# Reshaping an antibody interface with ComEA

A glutamine near the end of a helix in competence protein ComEA, from Gammaproteobacteria, takes hydrogen bonds from the backbone of the starting antibody's heavy CDR3 loop. Around it lie a glutamate, an alanine-rich helical face and an exposed proline. Every structure and outcome described here comes from computation, and none has been measured.

Target sequence: MKWIFLYLFLSLAVFANANDDLLCPVDTPSIKININTATPEQLMQLKGIGKAKAAAIIAWREQNGAFTSLADVDEVKGIGAAFLEKNKDVIVFDDK

Starting antibody Fv: VH: EVQLVQSGAEVKKPGESLRISCKGSGYTSTNSAITWVRQMPGKGLEWMGRIALRNSYTNYSPSFQGHVTISADKSISTAYLQWSSLKASDTAMYYCARFAGSSELDLAYWGQGTLVTVSS VL: DIQMTQSPSSLSASVGDRVTITCRASQSIFDFLNWYQQKPGKAPKLLIYAASNLQSGVPSRFSGSGSGTDFTLTISSLQPEDFATYYCQQTSHTPPKTFGQGTKVEIK

Co-folded model of the target and the binder:
């Protein structure tokens, strides 16, 4: 069961052809956030990120260049292992 | 006390090269970044580009990409703005500026400006 | 690139007047906006950061408000030293971190 439905079945194409039972579905859409180009609004979609941490992320990339790994993200003031563990599957470093 | 001291005024002819400098002192860290801002006579502020001193990572405004070069020597906390061939339209005041701190996005520290005059 | 448009381009006011300057971004910048003051022959001076936070040493007659695309700088009671040009700057997206075109505040 599932579900469903309204998401306009997005083009159906969501690759899931599904019928249901289908099954195990997919949970909420997996949003990937490119930390090097994200707007403040996009950064605040990360778990545990408010205005202050979004500003710190943007300030880091302005002052240090592009993030290349989660170790770079760990350098941001107010960001540590708990944040990285919650968000590692959402953070990307380029749009590929 | 953080200070940004820029090199002195320049009078040049079209076609000449020029490099102007911005030296930081005080609590400036090698992890800071320097922003260059142009102000043409009687006009507003234009963001030209920014260089991160840590690794020389640089971004340019599209209006300046290919027209100027921004570089740095972090061992002396100095950033540079450079032209290989000046044009009369390069006549302007040039400011360098720096962020308030490592987690900040506001340009709290400004150099005194370098006036560049390019005339035949 | 995000365009920043200030209004008005210039205004005339008397000492004691309340002055309001607006800045509009071409797309949402949340509250990632700074205000600067510049007097002739001087470097710009930061007044307000993150739309509404007063920089240390700036008089409390200055205030900033807004978020998203529309922002306001207010001077509650204009003083003789406040005659200057004022600039907004967005710091939200990837570079360039664009400035507004400026608003000149002149004595009436």
């Amino acid at each position: 069961m599932k579900w469903i439905f309204l998401y306009l079945f997005l083009s159906l194409a969501v690759f899931a052809n599904a019928n249901d039972d289908l099954l195990c579905p997919v949970d909420t859409p997996s949003i990937k956030i490119n930390i090097n180009t994200a707007t403040p609004e996009q950064l605040m979609q990360l778990k545990g990120i408010g205005k202050a941490k979004a500003a710190a992320i943007i300030a880091w990339r302005e002052q240090n260049g592009a993030f290349t790994s989660l170790a770079d993200v760990d350098e941001v003031k107010g960001i540590g292992a708990a944040f990285l563990e919650k968000n590692k599957d959402v953070i990307v470093f380029d749009d590929k | 006390e953080v200070q940004l001291v820029q090199s002195g005024a320049e009078v040049k002819k079209p076609g000449e090269s020029l490099r102007i400098s911005c030296k930081g002192s005080g609590y400036t860290s090698t992890n800071s970044a320097i922003t260059w801002v142009r102000q043409m006579p009687g006009k507003g502020l234009e963001w030209m580009g920014r260089i991160a001193l840590r690794n020389s990572y640089t971004n340019y405004s599209p209006s300046f990409q290919g027209h100027v070069t921004i570089s740095a020597d972090k061992s002396i906390s100095t950033a540079y703005l450079q032209w290989s061939s000046l044009k009369a339209s390069d006549t302007a005041m040039y400011y360098c500026a720096r962020f308030a701190g490592s987690s900040e996005l506001d340009l709290a520290y400004w150099g005194q400006g370098t006036l560049v005059t390019v005339s035949s | 690139d995000i365009q920043m448009t200030q209004s008005p381009s210039s205004l005339s006011a008397s000492v004691g007047d309340r002055v309001t300057i607006t800045c509009r971004a071409s797309q949402s910048i949340f509250d990632f906006l700074n205000w600067y003051q510049q007097k002739p022959g001087k470097a710009p001076k930061l007044l307000i950061y993150a739309a509404s936070n007063l920089q240390s040493g700036v008089p409390s007659r200055f205030s900033g408000s807004g978020s998203g695309t529309d922002f306001t700088l207010t001077i509650s009671s204009l003083q003789p030293e406040d005659f200057a040009t004022y600039y907004c700057q967005q710091t939200s997206h990837t570079p360039p971190k664009t400035f507004g075109q400026g608003t000149k505040v002149e004595i009436k």

Antibody residues are labelled heavy or light and numbered sequentially along each chain. Each step is made on the working design, the best so far, and compared with it.

## Step 1: heavy Ser102 to Gly, light Thr94 to Ile

The backbone of heavy Ser102 hydrogen-bonds to that glutamine, target Gln63, while light Thr94 rests against target Thr37. Predicted affinity falls sharply with the two replacements, and no reliable binding mode emerges. Glycine may loosen the loop, or isoleucine may suit its polar surroundings poorly.

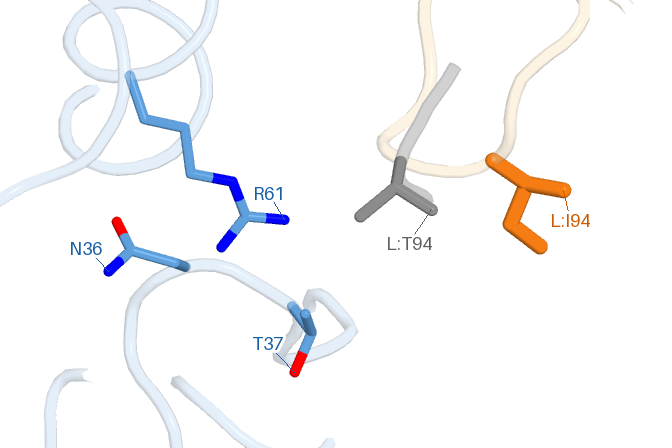
Light Thr94 to Ile, with the old side chain gray, the new one orange, and target Asn36, Thr37 and Arg61 blue. These views use one predicted model apiece and draw its polar contacts as dashes; some don't hold up in repeat predictions, and the text doesn't count them.

## Step 2: light Ser92 to Ala

Light Ser92, in CDR3, lies against target Pro40. Removing its hydroxyl is expected to hurt. Alanine still meets the proline, but heavy Arg54 loses its hydrogen bond to target Asn64 and heavy Ser103 leaves target Ala56, suggesting that the whole antibody shifts.

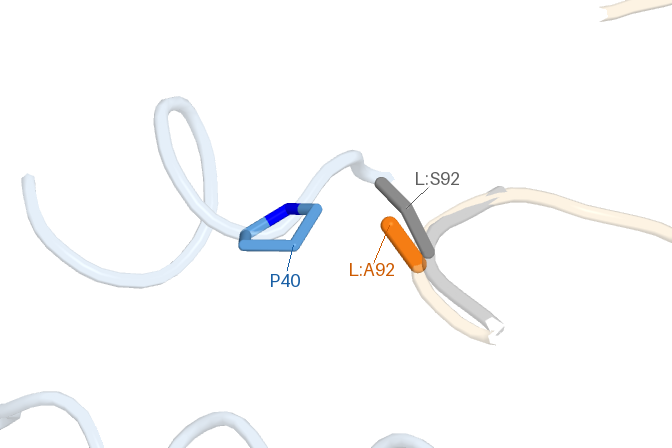
Light Ser92 to Ala beside target Pro40.

## Step 3: heavy Ala100 to Ser

Heavy Ala100, in CDR3, makes no lasting contact with the target. The replacement is predicted to be harmless but brings no gain, so alanine stays. Serine finds no steady partner either, which probably explains the indifference.

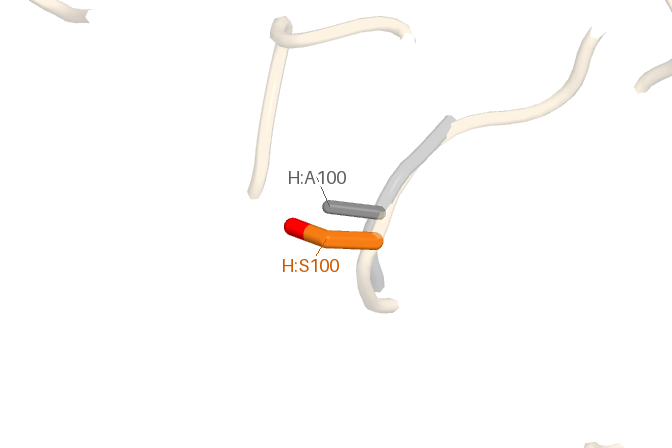
Heavy Ala100 to Ser, with no target residue near enough to show.

## Step 4: light Ser92 to Arg

The small light-chain serine beside target Pro40 now becomes long and positively charged. This is predicted to destabilize the complex severely, and the antibody cannot be placed with confidence. There is probably too little room for arginine.

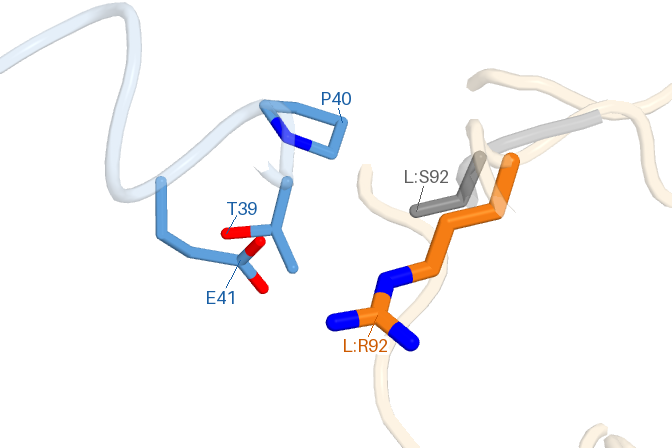
Light Ser92 to Arg near target Thr39, Pro40 and Glu41.

## Step 5: heavy Glu104 to Ile, light Thr94 to Ser

Heavy Glu104 hydrogen-bonds through its backbone to target Gln63, and light Thr94 touches target Thr37. The pair is expected to reduce affinity greatly. No dependable structure shows why, though a branched isoleucine could distort the heavy loop, and serine lacks threonine's methyl group for packing.

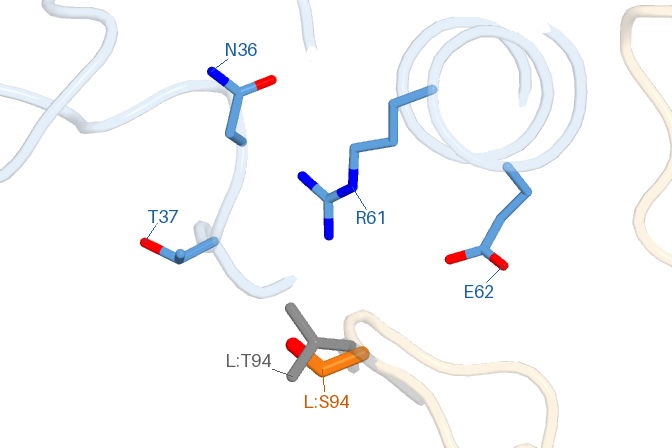
Light Thr94 to Ser with target Asn36, Thr37, Arg61 and Glu62.

## Step 6: heavy Leu105 to Val, light Phe30 to Tyr, light Phe32 to Leu

Heavy Leu105 covers target Ala55, Ile58 and Ala59. In light CDR1, Phe30 meets target Met44 and Lys51, while Phe32 spans target Pro40, Ala54, Ala55 and Ile58. Predicted affinity falls steeply, leaving the binding geometry uncertain. Shrinking two side chains over one hydrophobic patch may leave it poorly covered, although the tyrosine could also contribute.

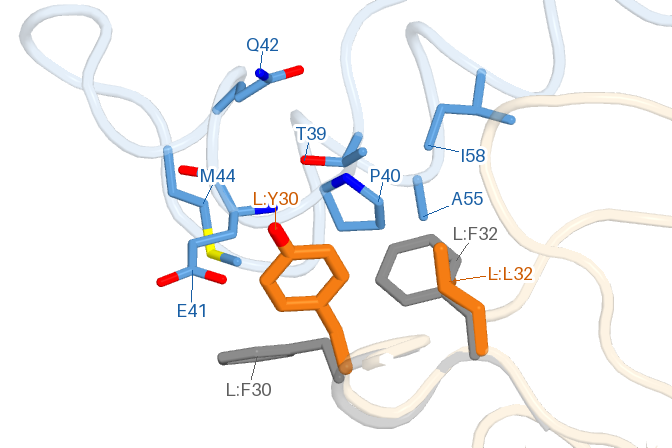
Light Phe30 to Tyr and Phe32 to Leu, overlaid on the earlier design's pose, near target Pro40, Met44, Ala55 and Ile58.

## Step 7: heavy Gly101 to Lys, light Ser92 to Arg

Heavy Gly101 makes a backbone hydrogen bond to target Gln63, and light Ser92 adjoins target Pro40. Together the replacements are predicted to be very harmful, and no trustworthy complex results. The arginine is damaging by itself in step 4, so this says little about the lysine.

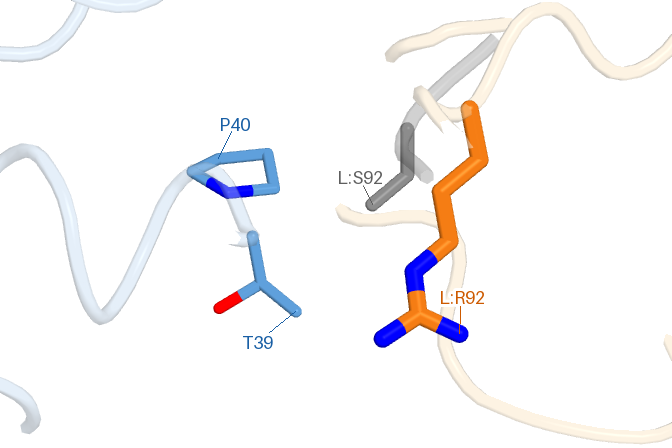
Light Ser92 to Arg next to target Thr39 and Pro40.

## Step 8: light Phe30 to Ile, light Ser92 to Ala

Light Phe30 leans on target Met44 and Lys51, and light Ser92 on target Pro40. Predicted affinity holds about level, and the working design is unchanged. Isoleucine trades target Met44 for Pro40 and Glu41, and light Ser28 gains a hydrogen bond to that glutamate. Since the alanine alone is unfavorable, isoleucine appears to compensate for it.

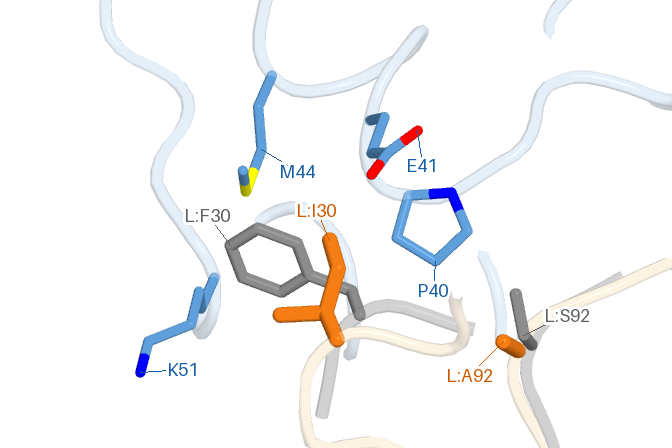
Light Phe30 to Ile and Ser92 to Ala with target Pro40, Glu41, Met44 and Lys51.

## Step 9: light Phe30 to Tyr

This adds a hydroxyl to the light-chain ring touching target Met44 and Lys51. The replacement is expected to reduce affinity. Tyrosine keeps target Met44 and reaches Pro40 and Glu41, but leaves Lys51. Heavy Arg54 gains a salt bridge to target Asp72 while losing its hydrogen bond to target Asn64. These mixed changes offer no clear explanation.

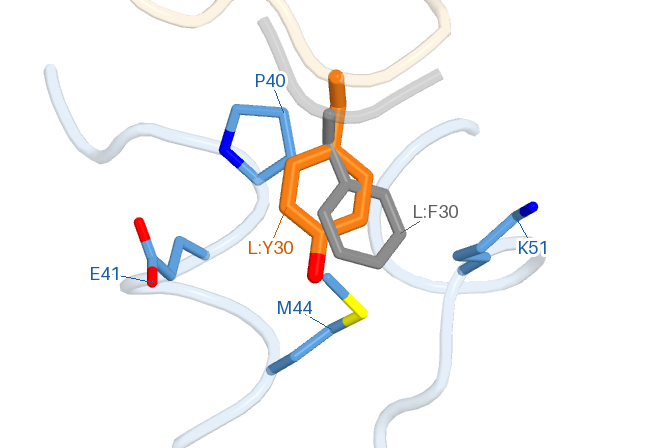
Light Phe30 to Tyr among target Pro40, Glu41, Met44 and Lys51.

## Step 10: heavy Asn31 to Lys, heavy Ser32 to Tyr

Both heavy CDR1 residues only graze target Gln63, and the asparagine also brushes target Asn64. Predicted affinity rises, and both replacements enter the working design.

The new residues hardly touch the target either. However, target Gln63 gains a hydrogen bond with the backbone of heavy Ala33 and loses those with heavy Ser102 and Glu104. The pair may act indirectly, seating CDR1 better against the glutamine.

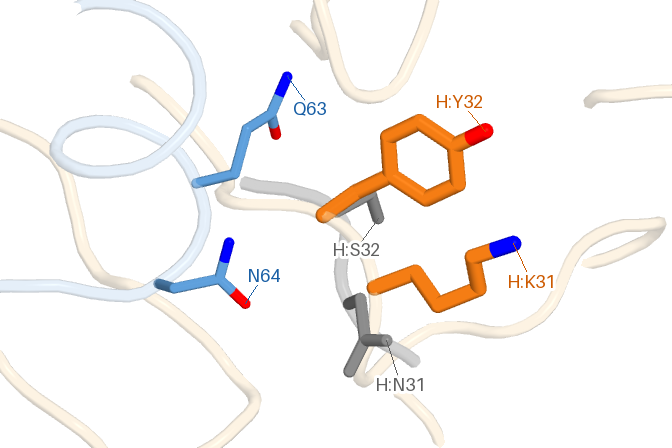
Heavy Asn31 to Lys and Ser32 to Tyr near target Gln63 and Asn64.

## Step 11: light Phe30 to Ile, light Lys97 to Ala

Light Phe30 now contacts target Glu41, Met44 and Lys51, while light Lys97, in CDR3, forms a salt bridge with target Glu62. The combination is predicted to stabilize the complex and is carried forward.

Isoleucine settles against target Pro40, Glu41 and Lys51. Alanine makes no steady contact, and light Thr94 and Pro95 lose their packing against the target. Step 8 hints that isoleucine contributes, and the lost salt bridge may be dispensable because heavy Arg50 still pairs with the same glutamate.

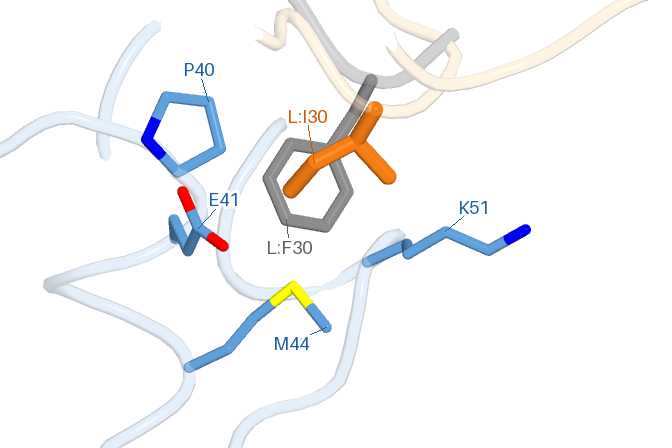
Light Phe30 to Ile with target Pro40, Glu41, Met44 and Lys51.

## Step 12: heavy Phe99 to Leu, Ala100 to Ser and Leu105 to Phe

In heavy CDR3, Phe99 touches target Glu62 and Gln63, Ala100 has no steady partner, and Leu105 began on the target's Ala55, Ile58 and Ala59 patch. The trio is expected to enhance affinity and joins the working design.

Heavy Leu99 and Phe105 both lie against target Glu62, while heavy Ser100 stays free. Target Gln63 loses its bond to heavy Gly101, but now packs against heavy Tyr32 and bonds backbone to backbone with heavy Ala33. Relocating the aromatic bulk may let CDR1 sit closer, though no single replacement can be credited.

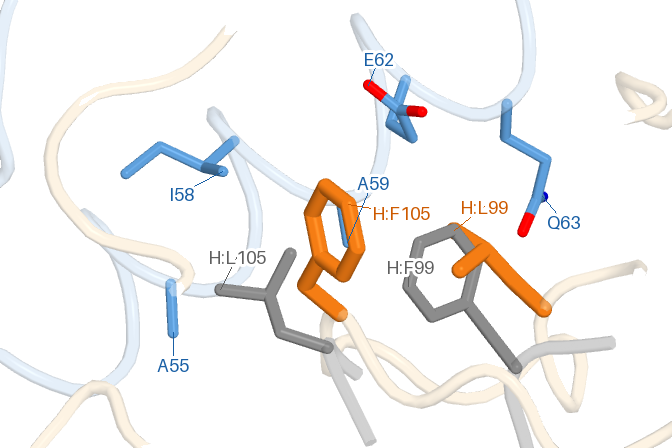
Heavy Leu105 to Phe and Phe99 to Leu along target Ala55, Ile58, Ala59, Glu62 and Gln63.

## Step 13: heavy Arg50 to Tyr, light Asp31 to Trp

Heavy Arg50, in CDR2, holds target Glu62 through packing, a salt bridge and a hydrogen bond to its backbone. Light Asp31 forms a salt bridge with target Lys51. Replacing both is expected to hurt badly, and no credible docking remains. Two charge pairs disappear at once, so either loss, or the added bulk, could be responsible.

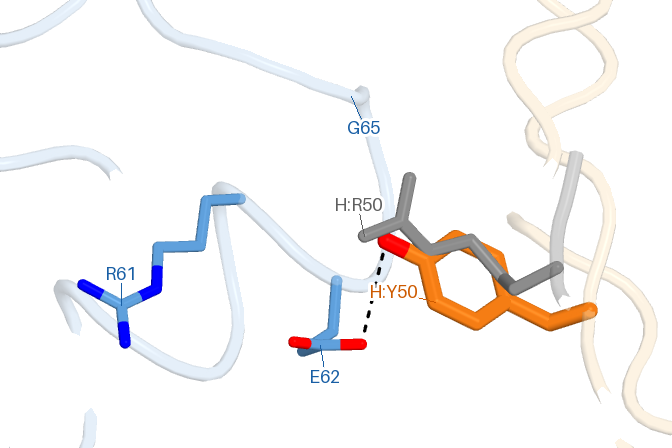
Heavy Arg50 to Tyr near target Arg61, Glu62 and Gly65.

## Step 14: heavy Arg50 to Tyr

Here only the heavy-chain arginine paired with target Glu62 changes. The replacement is predicted to be helpful and is kept.

Tyrosine lies against target Glu62 and hydrogen-bonds to the backbone of target Arg61. Light Thr94 gives up its own bond to that arginine and bonds to the glutamate, which neutral partners can apparently satisfy. The comparison also points to light Asp31 to Trp as the damaging part of step 13.

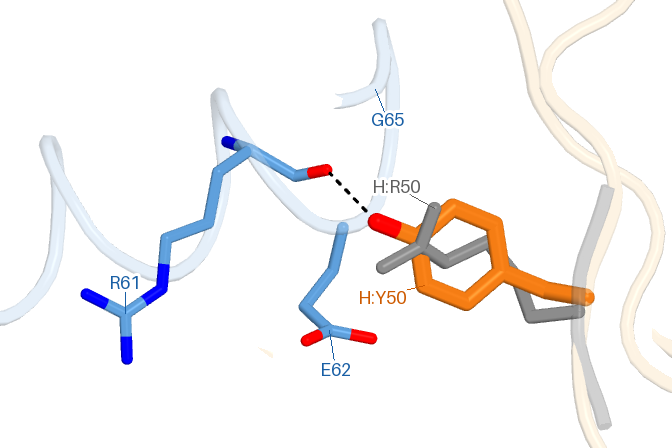
Heavy Arg50 to Tyr with target Arg61, Glu62 and Gly65.

## Step 15: heavy Tyr32 to His, heavy Gly101 to Ser

Heavy Tyr32 rests on target Gln63, which heavy Gly101 now only skims. With these replacements, predicted affinity falls. Both new residues hydrogen-bond to the glutamine, serine through its backbone, but heavy Lys31 loses its backbone bond there. Heavy Leu99 and Ser103 also part from target Glu62 and Ala56, respectively. The added bonds seemingly fail to repay what they displace.

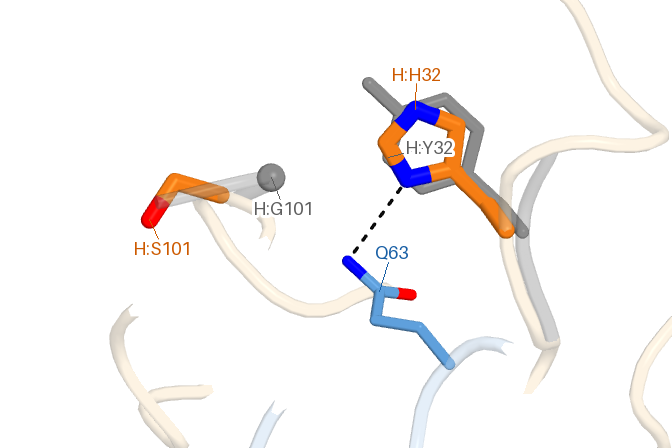
Heavy Tyr32 to His and Gly101 to Ser around target Gln63.

## Step 16: heavy Tyr32 to Asn, light Phe32 to Trp

Heavy Tyr32 contacts target Gln63, and light Phe32 sits among target Pro40, Lys51 and Ala55. The pair is predicted to destabilize the complex greatly, with no convincing arrangement of the partners. Tryptophan may overfill its site, or asparagine may leave the glutamine poorly covered.

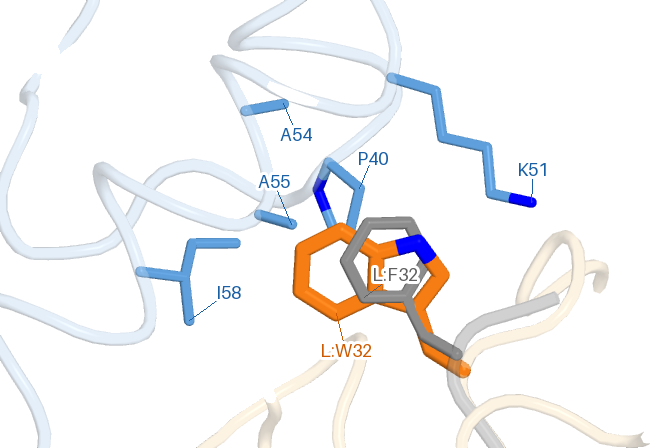
Light Phe32 to Trp amid target Pro40, Lys51, Ala54, Ala55 and Ile58.

## Step 17: heavy Tyr50 to Phe, Tyr57 to Phe and Gly101 to Arg

Heavy Tyr50 bonds to the backbone of target Arg61, heavy Tyr57 covers target Gly65 and Ala66, and heavy Gly101 brushes target Gln63. Predicted affinity falls a long way.

Both rings still pack, but heavy Phe50 cannot make the hydroxyl's hydrogen bond. Heavy Arg101 bonds through its backbone to target Gln63, and the contacts lost in step 15 vanish again. That repetition casts suspicion on replacing the glycine, although the missing hydroxyls may matter too.

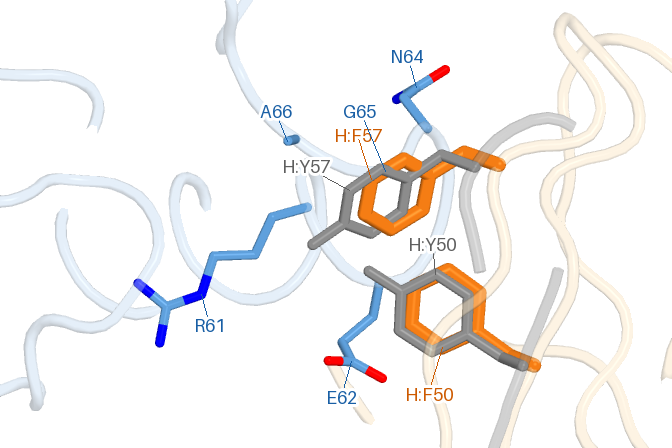
Heavy Tyr50 to Phe and Tyr57 to Phe beside target Arg61, Glu62, Asn64, Gly65 and Ala66.

## The resulting design

The best design overall comes from step 14, with predicted affinity far above that of the start. It carries heavy Lys31, Tyr32, Tyr50, Leu99, Ser100 and Phe105, together with light Ile30 and Ala97.

Final sequence: VH: EVQLVQSGAEVKKPGESLRISCKGSGYTSTKYAITWVRQMPGKGLEWMGYIALRNSYTNYSPSFQGHVTISADKSISTAYLQWSSLKASDTAMYYCARLSGSSEFDLAYWGQGTLVTVSS VL: DIQMTQSPSSLSASVGDRVTITCRASQSIIDFLNWYQQKPGKAPKLLIYAASNLQSGVPSRFSGSGSGTDFTLTISSLQPEDFATYYCQQTSHTPPATFGQGTKVEIK

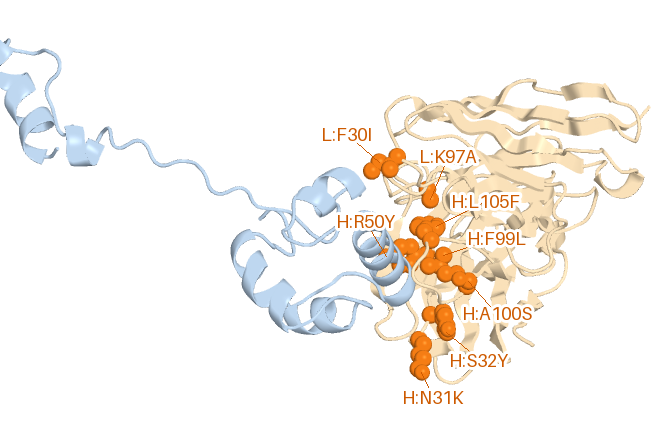
The whole final complex, with the target pale blue, the antibody pale orange and the changed side chains as orange spheres.

## What ComEA wants from a binder

The predictions favor a close fit around target Glu62 and Gln63. The backbones of heavy Lys31 and Ala33 hold the glutamine, with an aromatic heavy Tyr32 alongside. The glutamate does well without a salt bridge when heavy Tyr50, Leu99 and Phe105 pack around it and light Thr94 supplies a hydrogen bond. The hydroxyl of heavy Tyr50 also reaches the target backbone, while the ring of heavy Tyr57 covers the adjoining loop.

Charge pairs persist on either side, between heavy Arg54 and target Asp72 and Glu75, and between light Asp31 and target Lys51. Around target Pro40, the favored light residues are a branched Ile30, an aromatic Phe32 and a small, polar Ser92.

In the light chain, the predictions argue against arginine or alanine at 92, tyrosine at 30 and tryptophan at 31. Replacing heavy Tyr32, heavy Gly101, light Phe32 or light Thr94 also calls for caution, though that evidence comes only from combined replacements.